# A nanobody against the helical face of an Hpt domain

A tyrosine stood out as the only aromatic residue in a site otherwise built largely of aliphatic and acidic side chains. The site belonged to an Hpt domain-containing protein from a Mollicutes bacterium, and the binder was a nanobody. None of the designs was made or assayed, so all structures and outcomes are predictions.

Target sequence: MRNVNFLSSKGIDVEKGLELLGDMEMYEEILSDFLDQSSERLDNLSKFKETNDLANYSILVHAIKGDSKYLGFDKLAELAFQHEIESKNNNLEFINDNYNELLKEFKRIIGVIQLYLDQ

Starting nanobody: EVQLVESGGGVVQPGGSLRLSCVASRIDLSDKIIAWYRQTPGNQRDWLATILGRGRTVYADSVKGRFTVSRDNAKNTVYLQMNSLRPEDTALYYCRDNETGYWGQGTLVTVSS

Structure prediction before any mutation:
């Protein structure tokens, strides 16, 4: 049986996720689905940032924001929301200046989920 | 008032298939988290499958490979396709809008030889 308190100790709002999803098995399957998509999302995030493809960048951070909201990744959701708004406004300066913070939080969450699901 | 209505239940032999429907009134299901559950008498409901707002699907281990959830936005309907049915799949099946917490009335599936 996995230690759910581990997620909370790492800043994941599991209680919020369970209120929305209603079932721990469902929550864990959606965590696993998030993790399975993470490698492709990381690659695409880098690609769209490097090529200044803000249209596809905004679609990707919108998806990250949505997943983060119902899984309780509050910081990642907030960062993804800011990047969504700014990319829709073609604000390359914001994206370039704040990309590393977004990437760092995304990778942190991936690592936490991986450790959790490996239990 | 929001209503979810399940249909498509019935009696089927082991190995058979059924397709359940979940139709909503007064709410657009196209970007909602809709989950299927089942319940046998005297037990808590078991989660089976969920379709997320962007169309991704997740399944409980007990039904992976046999059940498929899908959405038809034009008909405001979520489906549960159940294949390779077994007697232990006999239950009352519910859909749920996880954002509002509303449940349907359920549709009965009986799998017996």
């Amino acid at each position: 049986m996995r230690n759910v308190n581990f997620l909370s100790s790492k800043g994941i709002d599991v209680e919020k996720g369970l209120e929305l999803l209603g079932d721990m098995e469902m929550y864990e399957e959606i965590l696993s689905d998030f993790l399975d998509q993470s490698s492709e999302r990381l690659d695409n995030l880098s690609k769209f940032k490097e090529t200044n493809d803000l249209a596809n960048y905004s679609i990707l951070v919108h998806a990250i924001k949505g997943d983060s909201k119902y899984l309780g990744f509050d910081k990642l959701a907030e960062l993804a929301f800011q990047h969504e708004i700014e990319s829709k406004n073609n604000n390359l300066e914001f994206i370039n200046d704040n990309y590393n913070e977004l990437l760092k939080e995304f990778k942190r969450i991936i690592g936490v989920i991986q450790l959790y699901l490996d239990q | 008032e929001v209503q979810l209505v399940e249909s498509g239940g019935g009696v089927v032999q082991p190995g058979g298939s059924l397709r359940l429907s979940c139709v909503a009134s007064r709410i657009d299901l196209s970007d909602k988290i809709i989950a299927w559950y089942r319940q046998t008498p005297g037990n808590q409901r078991d989660w089976l499958a969920t379709i997320l707002g962007r169309g991704r699907t997740v399944y409980a281990d007990s039904v992976k490979g046999r059940f498929t959830v899908s959405r038809d936005n034009a008909k405001n309907t979520v489906y549960l396709q159940m294949n390779s049915l077994r007697p232990e799949d006999t239950a009352l099946y519910y859909c749920r809008d996880n954002e509002t917490g509303y449940w349907g009335q359920g549709t009965l599936v009986t799998v017996s030889s």

Numbering is sequential along each chain and follows no antibody scheme. In the starting model, the binder's Ile33 lay against target Tyr70, its CDR2 loop reached from target Met26 to Asp67, and its framework Trp47 covered target Asp23, Glu25, Met26 and Glu29. Each step made one replacement in the current lead, the best design up to that point, and was judged against it.

## Step 1: p.Asn98Asp

The change was p.Asn98Asp, and the predicted hold on the target became far looser. In CDR3, Asn98 had hydrogen-bonded to the backbone of target Leu21, whereas the variant had no reliable pose. Aspartate lacks the amide donor and adds a charge, which probably suited this nonpolar patch poorly.

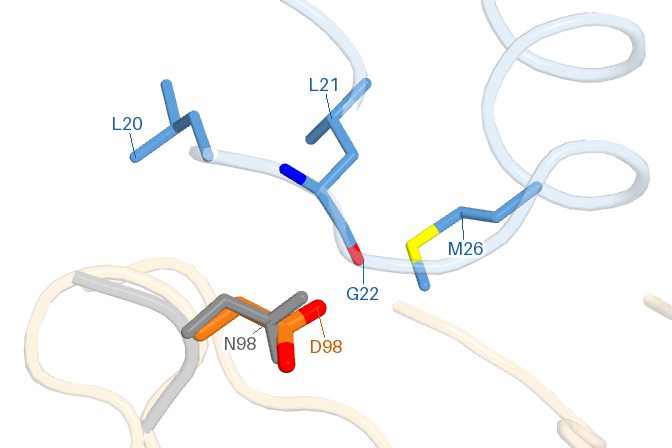
The p.Asn98Asp variant laid onto the earlier pose, with the old side chain gray, the new one orange, and target Leu20, Leu21, Gly22 and Met26 blue. Throughout, dashed lines are the polar contacts of just the one model drawn; the text counts only contacts that most of the models share.

## Step 2: p.Arg96Pro

The verdict on p.Arg96Pro was reduced predicted binding. Arg96, at the base of CDR3, had only grazed target Leu21 and Gly22, yet the variant could not be placed with confidence. Such faint contacts did not explain the loss, though the arginine may have supported the loop's shape.

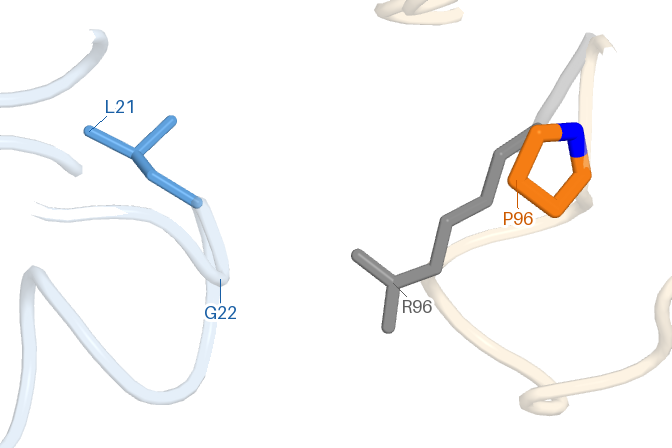
The p.Arg96Pro variant laid onto the earlier pose, beside target Leu21 and Gly22.

## Step 3: p.Glu99Trp

Introducing p.Glu99Trp brought a steep decline in computed binding. Glu99 of CDR3 had merely brushed target Leu20, and with tryptophan no dependable complex emerged. The contacts left the size of this effect unexplained.

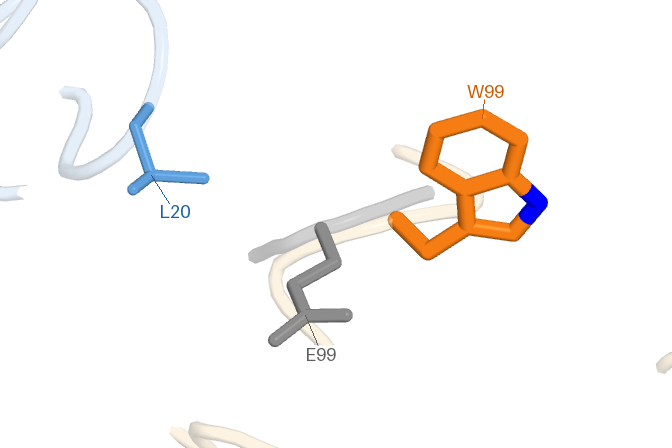
The p.Glu99Trp variant overlaid on the earlier pose, near target Leu20.

## Step 4: p.Ile33Leu

The annotation for p.Ile33Leu read: predicted to be a better binder. In CDR1, Ile33 had rested on target Tyr70, and leucine kept that contact while also reaching target Leu21. Binder Tyr37 gained a hydrogen bond to the Leu21 backbone, and binder Arg54 lost its salt bridge to target Asp67. Moving the side chain's branch outward probably improved the nonpolar fit. This variant became the current lead.

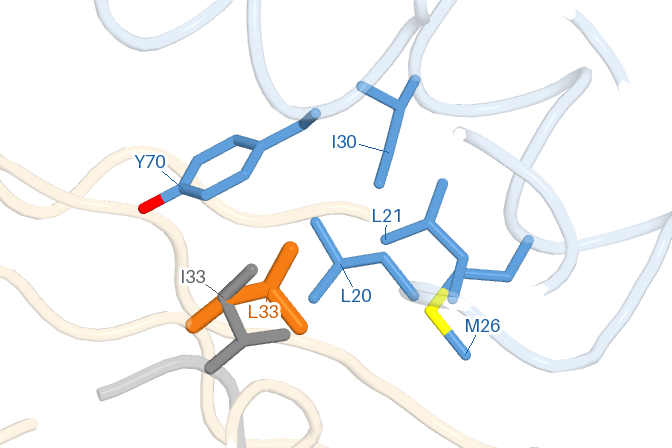
The p.Ile33Leu replacement among target Leu20, Leu21, Met26, Ile30 and Tyr70.

## Step 5: p.Arg56Leu

The flag on p.Arg56Leu was a large predicted loss of affinity. Arg56 of CDR2 had formed salt bridges with target Asp33 and Asp67 and leaned on target Gln37. Leucine could not pair with the acids, and no trustworthy pose was found. The bridges apparently outweighed any repulsion from nearby target Arg41.

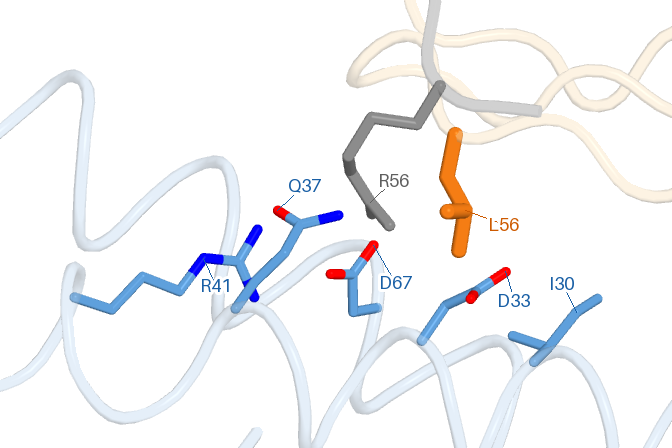
The p.Arg56Leu replacement with target Asp33, Gln37, Arg41 and Asp67.

## Step 6: p.Arg96Val

With the change to p.Arg96Val, the modelled grip grew much looser. Arg96 had only skimmed target Leu20 and Leu21, and valine left the binder's placement uncertain. As with proline, the contacts offered little explanation, suggesting an indirect role for the arginine.

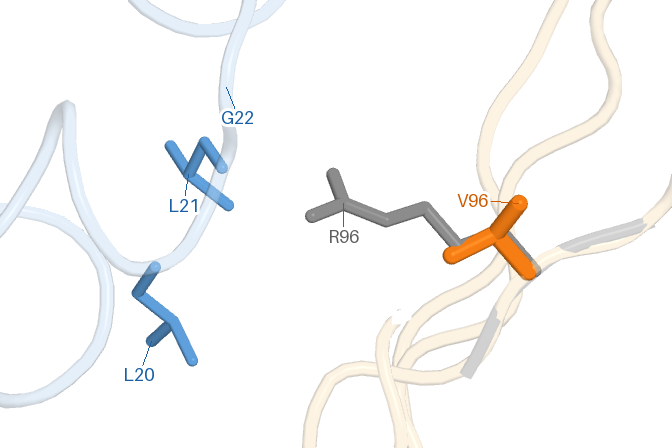
The p.Arg96Val variant laid onto the earlier pose, near target Leu20, Leu21 and Gly22.

## Step 7: p.Val58Trp

For p.Val58Trp, the computed verdict was weaker binding. Val58 of CDR2 had nestled against target Glu29, Ile30 and Asp33. Tryptophan met target Met26 instead, with the binder in a different pose. The indole was probably too bulky for the space valine had occupied.

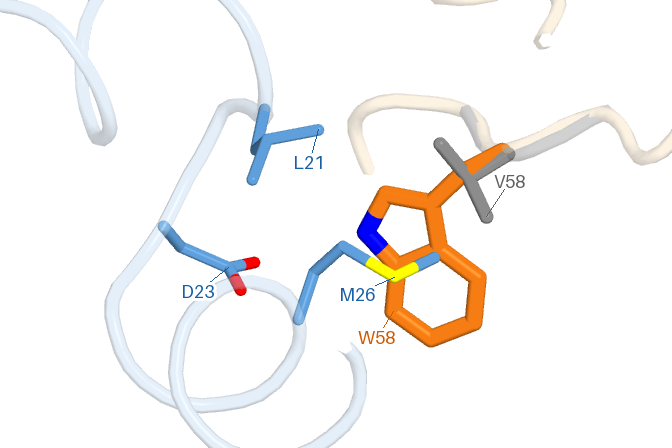
The p.Val58Trp replacement, with the old binder laid onto the new pose beside target Leu21, Asp23 and Met26.

## Step 8: p.Gly53Lys

Introducing p.Gly53Lys produced a sharp fall in predicted binding. Gly53 of CDR2 had made only glancing contact with target Tyr70, and the lysine variant found no convincing pose. The loop may have needed glycine's small size or backbone freedom, although the contacts could not settle this.

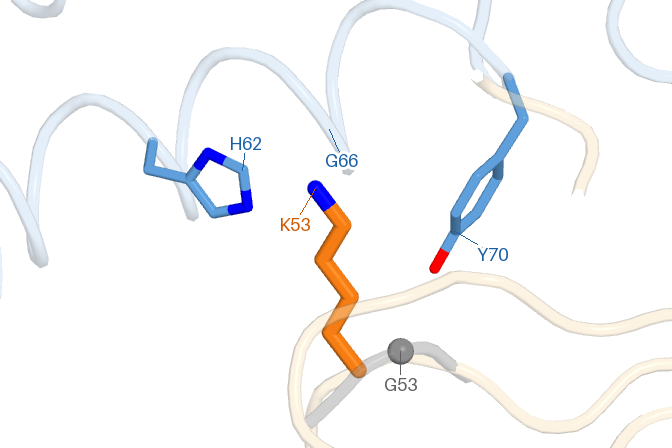
The p.Gly53Lys replacement near target His62, Gly66 and Tyr70.

## Step 9: p.Val58Lys

The note on p.Val58Lys read: expected to be a far worse binder. Valine's packing against target Glu29, Ile30 and Asp33 gave way to an unresolved binding mode, despite the acids available to lysine. Together with the tryptophan result, this suggested that a compact nonpolar fit mattered more here than complementary charge.

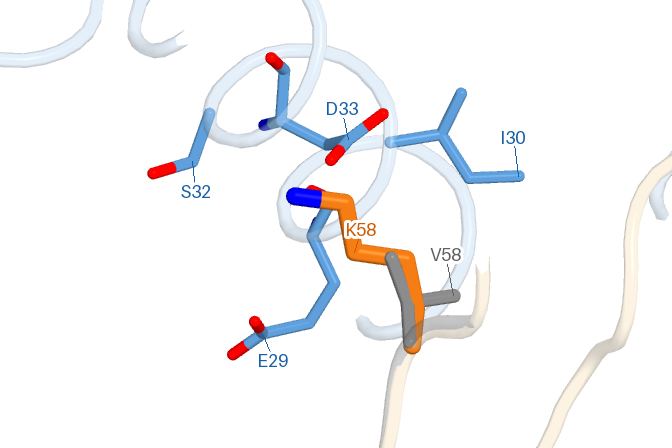
The p.Val58Lys variant overlaid on the earlier pose, with target Glu29, Ile30, Ser32 and Asp33.

## Step 10: p.Leu33Lys

The p.Leu33Lys replacement was flagged for a large loss of computed affinity. Leu33 had lain against target Leu21 and Tyr70, and lysine yielded no secure placement. A spot that accepted isoleucine and preferred leucine probably penalized the burial of a charge.

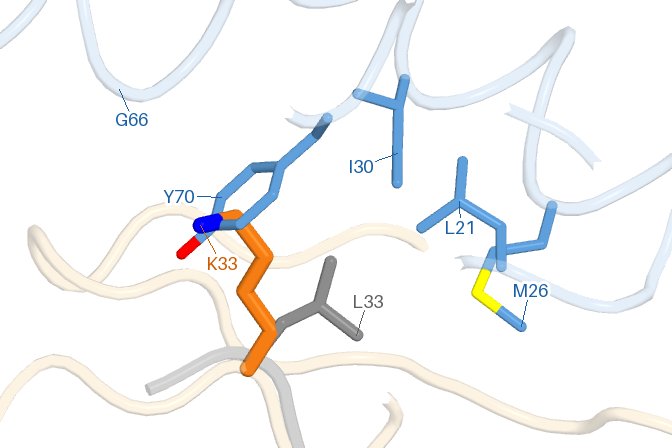
The p.Leu33Lys variant laid onto the earlier pose, among target Leu21, Met26, Ile30 and Tyr70.

## Step 11: p.Asn98Leu

The change was p.Asn98Leu, and the predicted hold became tighter. In the current lead, Asn98 had hydrogen-bonded to the backbone of target Leu20 and Leu21, whereas leucine pressed against target Met26. Binder Tyr37 also lost its bond to target Leu21, and binder Arg54 its packing on target Ala63.

Nonpolar contact seemed worth more than these hydrogen bonds, perhaps because polar groups must give up water before they can pair. The variant became the current lead, retaining Leu33.

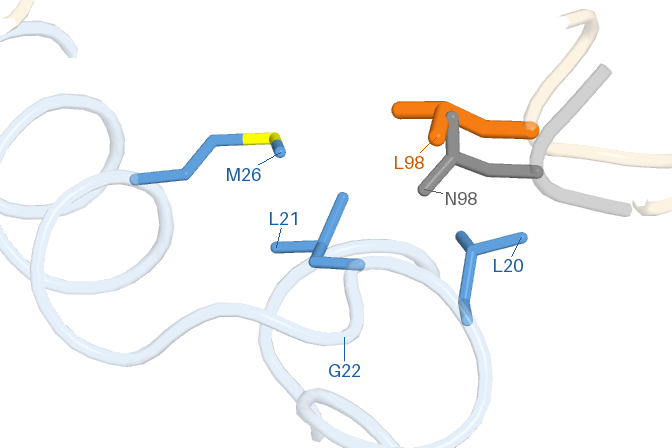
The p.Asn98Leu replacement beside target Leu20, Leu21, Gly22 and Met26.

## Step 12: p.Arg54Asp

The verdict on p.Arg54Asp was improved predicted binding. Arg54 of CDR2 by then scarcely reached target Ile59 and Ala63, and aspartate made no persistent contact. Binder Leu33 gained packing on target Leu20, while binder Arg56 lost its packing on target Asp33 but kept the salt bridge.

No contact of the aspartate explained the gain, though reversing the charge may have eased repulsion near target Arg41. The replacement joined Leu33 and Leu98 in the current lead.

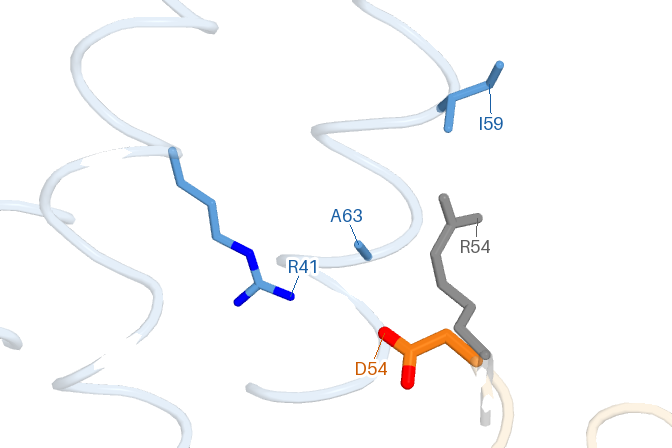
The p.Arg54Asp replacement with target Arg41, Ile59 and Ala63.

## Step 13: p.Leu98Lys

Introducing p.Leu98Lys gave a large decline in modelled binding. Lysine exchanged leucine's contact with target Met26 for packing on target Leu21 and a hydrogen bond to its backbone. Binder Leu33 also lost contact with target Leu20. The new interactions apparently could not repay the lost packing and the cost of a charge in this patch.

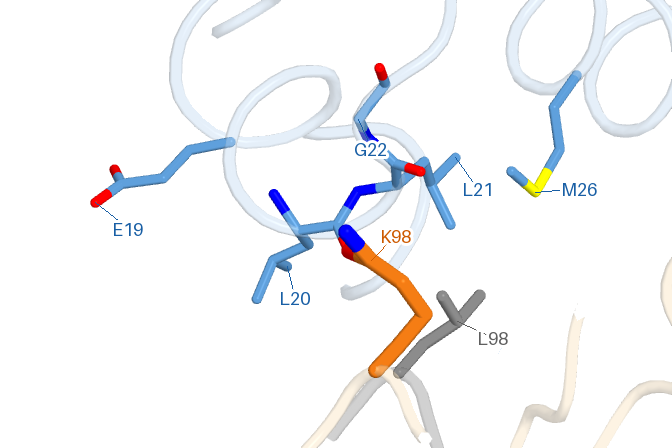
The p.Leu98Lys replacement near target Glu19, Leu20, Leu21 and Met26.

## Step 14: p.Leu98Gln

The annotation for p.Leu98Gln read: predicted to be a much poorer binder. Glutamine hydrogen-bonded to the backbone of target Leu21 but gave up the packing on target Met26. Because glutamine is neutral, charge alone seemed unlikely to account for this position's preferences.

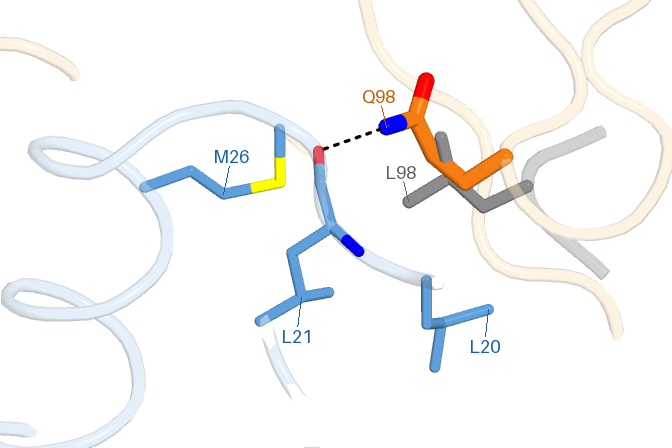
The p.Leu98Gln replacement beside target Leu20, Leu21 and Met26.

## Step 15: p.Arg56Glu

The flag on p.Arg56Glu was a severe drop in expected affinity. Where arginine had bridged target Asp33 and Asp67, glutamate offered a like charge, and no credible pose remained. Repulsion from those acids probably overwhelmed any attraction to target Arg41.

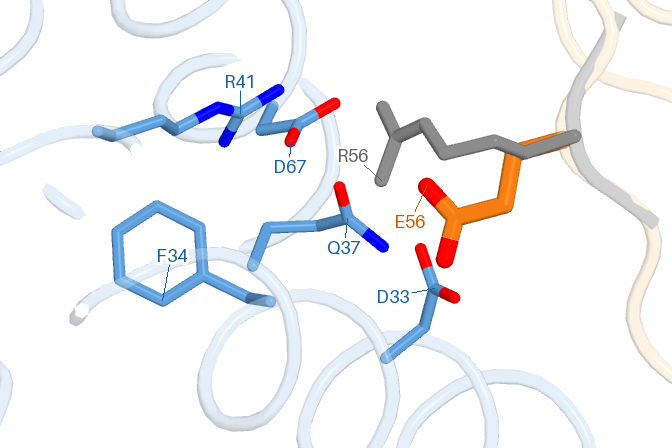
The p.Arg56Glu variant laid onto the earlier pose, with target Asp33, Gln37, Arg41 and Asp67.

## Step 16: p.Leu98Asn

The change was the reversion p.Leu98Asn, and the computed hold loosened. Asparagine recovered its bonds to the backbone of target Leu20 and Leu21, and binder Tyr37 bonded to Leu21 again. Packing on target Met26 disappeared, as did binder Leu33's contact with target Leu20. The penalty was smaller than with lysine or glutamine, perhaps because the shorter amide fitted the target backbone better.

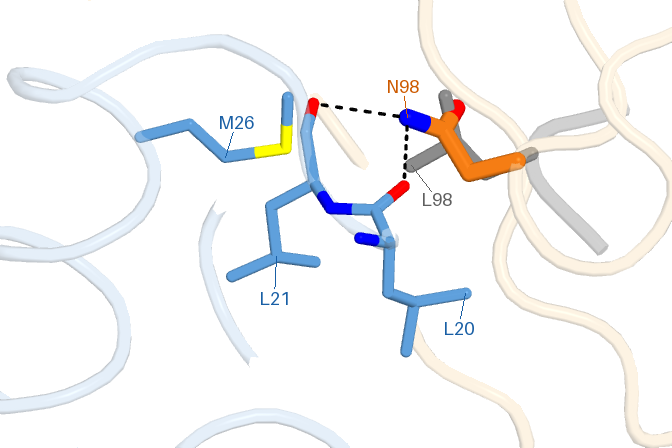
The p.Leu98Asn replacement with target Leu20, Leu21 and Met26.

## Step 17: p.Thr50Ser

On p.Thr50Ser, the verdict was reduced modelled binding. Thr50 of CDR2 had sat against target Met26, which serine hardly reached. Binder Leu98 gained contact with target Leu21, while binder Leu33 lost target Leu20. Since serine kept the hydroxyl, threonine's methyl group was probably the useful feature.

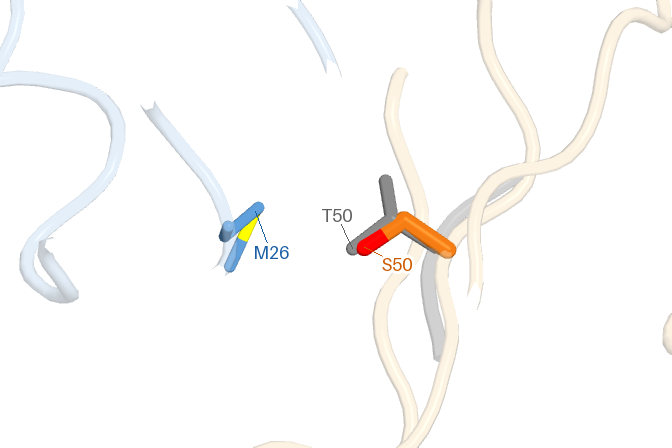
The p.Thr50Ser replacement beside target Met26.

## Step 18: p.Arg56Leu

Repeated in the current lead, p.Arg56Leu was flagged for a large predicted affinity loss. Without arginine's salt bridges to target Asp33 and Asp67, the binder again lacked a reliable pose. Its new Leu98 and Asp54 had apparently not relieved its dependence on that pairing.

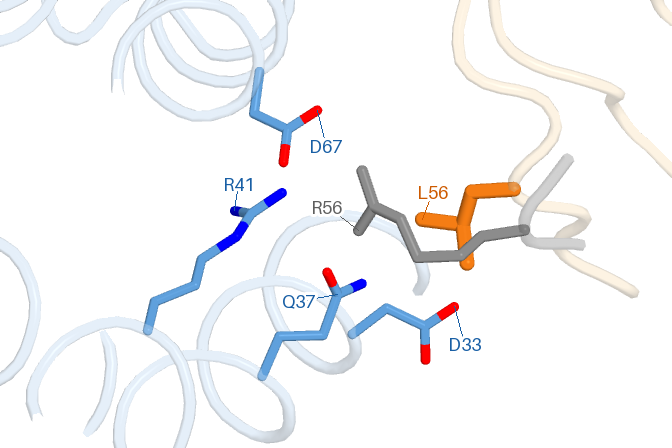
The p.Arg56Leu replacement among target Asp33, Gln37, Arg41 and Asp67.

## The resulting design

The best design carried p.Ile33Leu, p.Arg54Asp and p.Asn98Leu, and was predicted to bind far better than the starting nanobody, with a confidently modelled interface.

Final sequence: EVQLVESGGGVVQPGGSLRLSCVASRIDLSDKLIAWYRQTPGNQRDWLATILGDGRTVYADSVKGRFTVSRDNAKNTVYLQMNSLRPEDTALYYCRDLETGYWGQGTLVTVSS

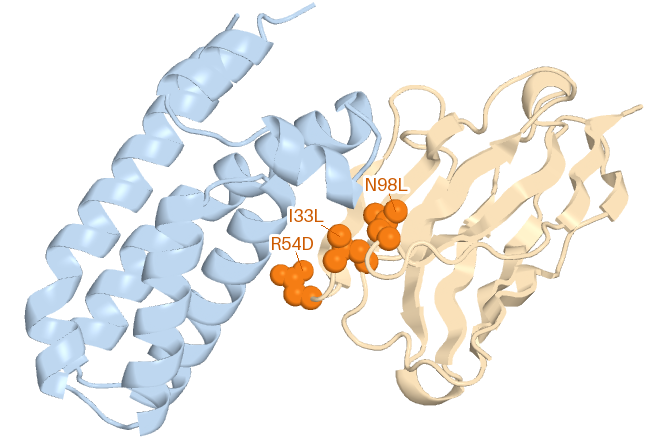
The whole final complex, with the target pale blue, the binder pale orange, and the side chains that differ from the start as orange spheres.

## What the target asked of a binder

The predictions favored leucine at binder position 33, against target Leu20 and Tyr70, and leucine at 98 with threonine at 50, against target Met26. They favored arginine at binder position 56 to pair with target Asp33 and Asp67, and a compact valine at 58 against target Glu29 and Ile30. At the binder's peripheral position 54, aspartate was preferred to an arginine that had already lost its salt bridge.

Binder Trp47 over target Met26 and its acidic neighbors, binder Leu52 on target Ile30, and the salt bridge from binder Lys64 to target Glu29 also formed part of the modelled interface, but were never varied.

In the binder, the predictions disfavored lysine at 33, bulky or charged side chains at 58, polar or charged ones at 98, serine at 50, and loss of the positive charge at 56. They also favored keeping Gly53, Arg96 and Glu99, where every replacement tried was costly even though those residues scarcely met the target.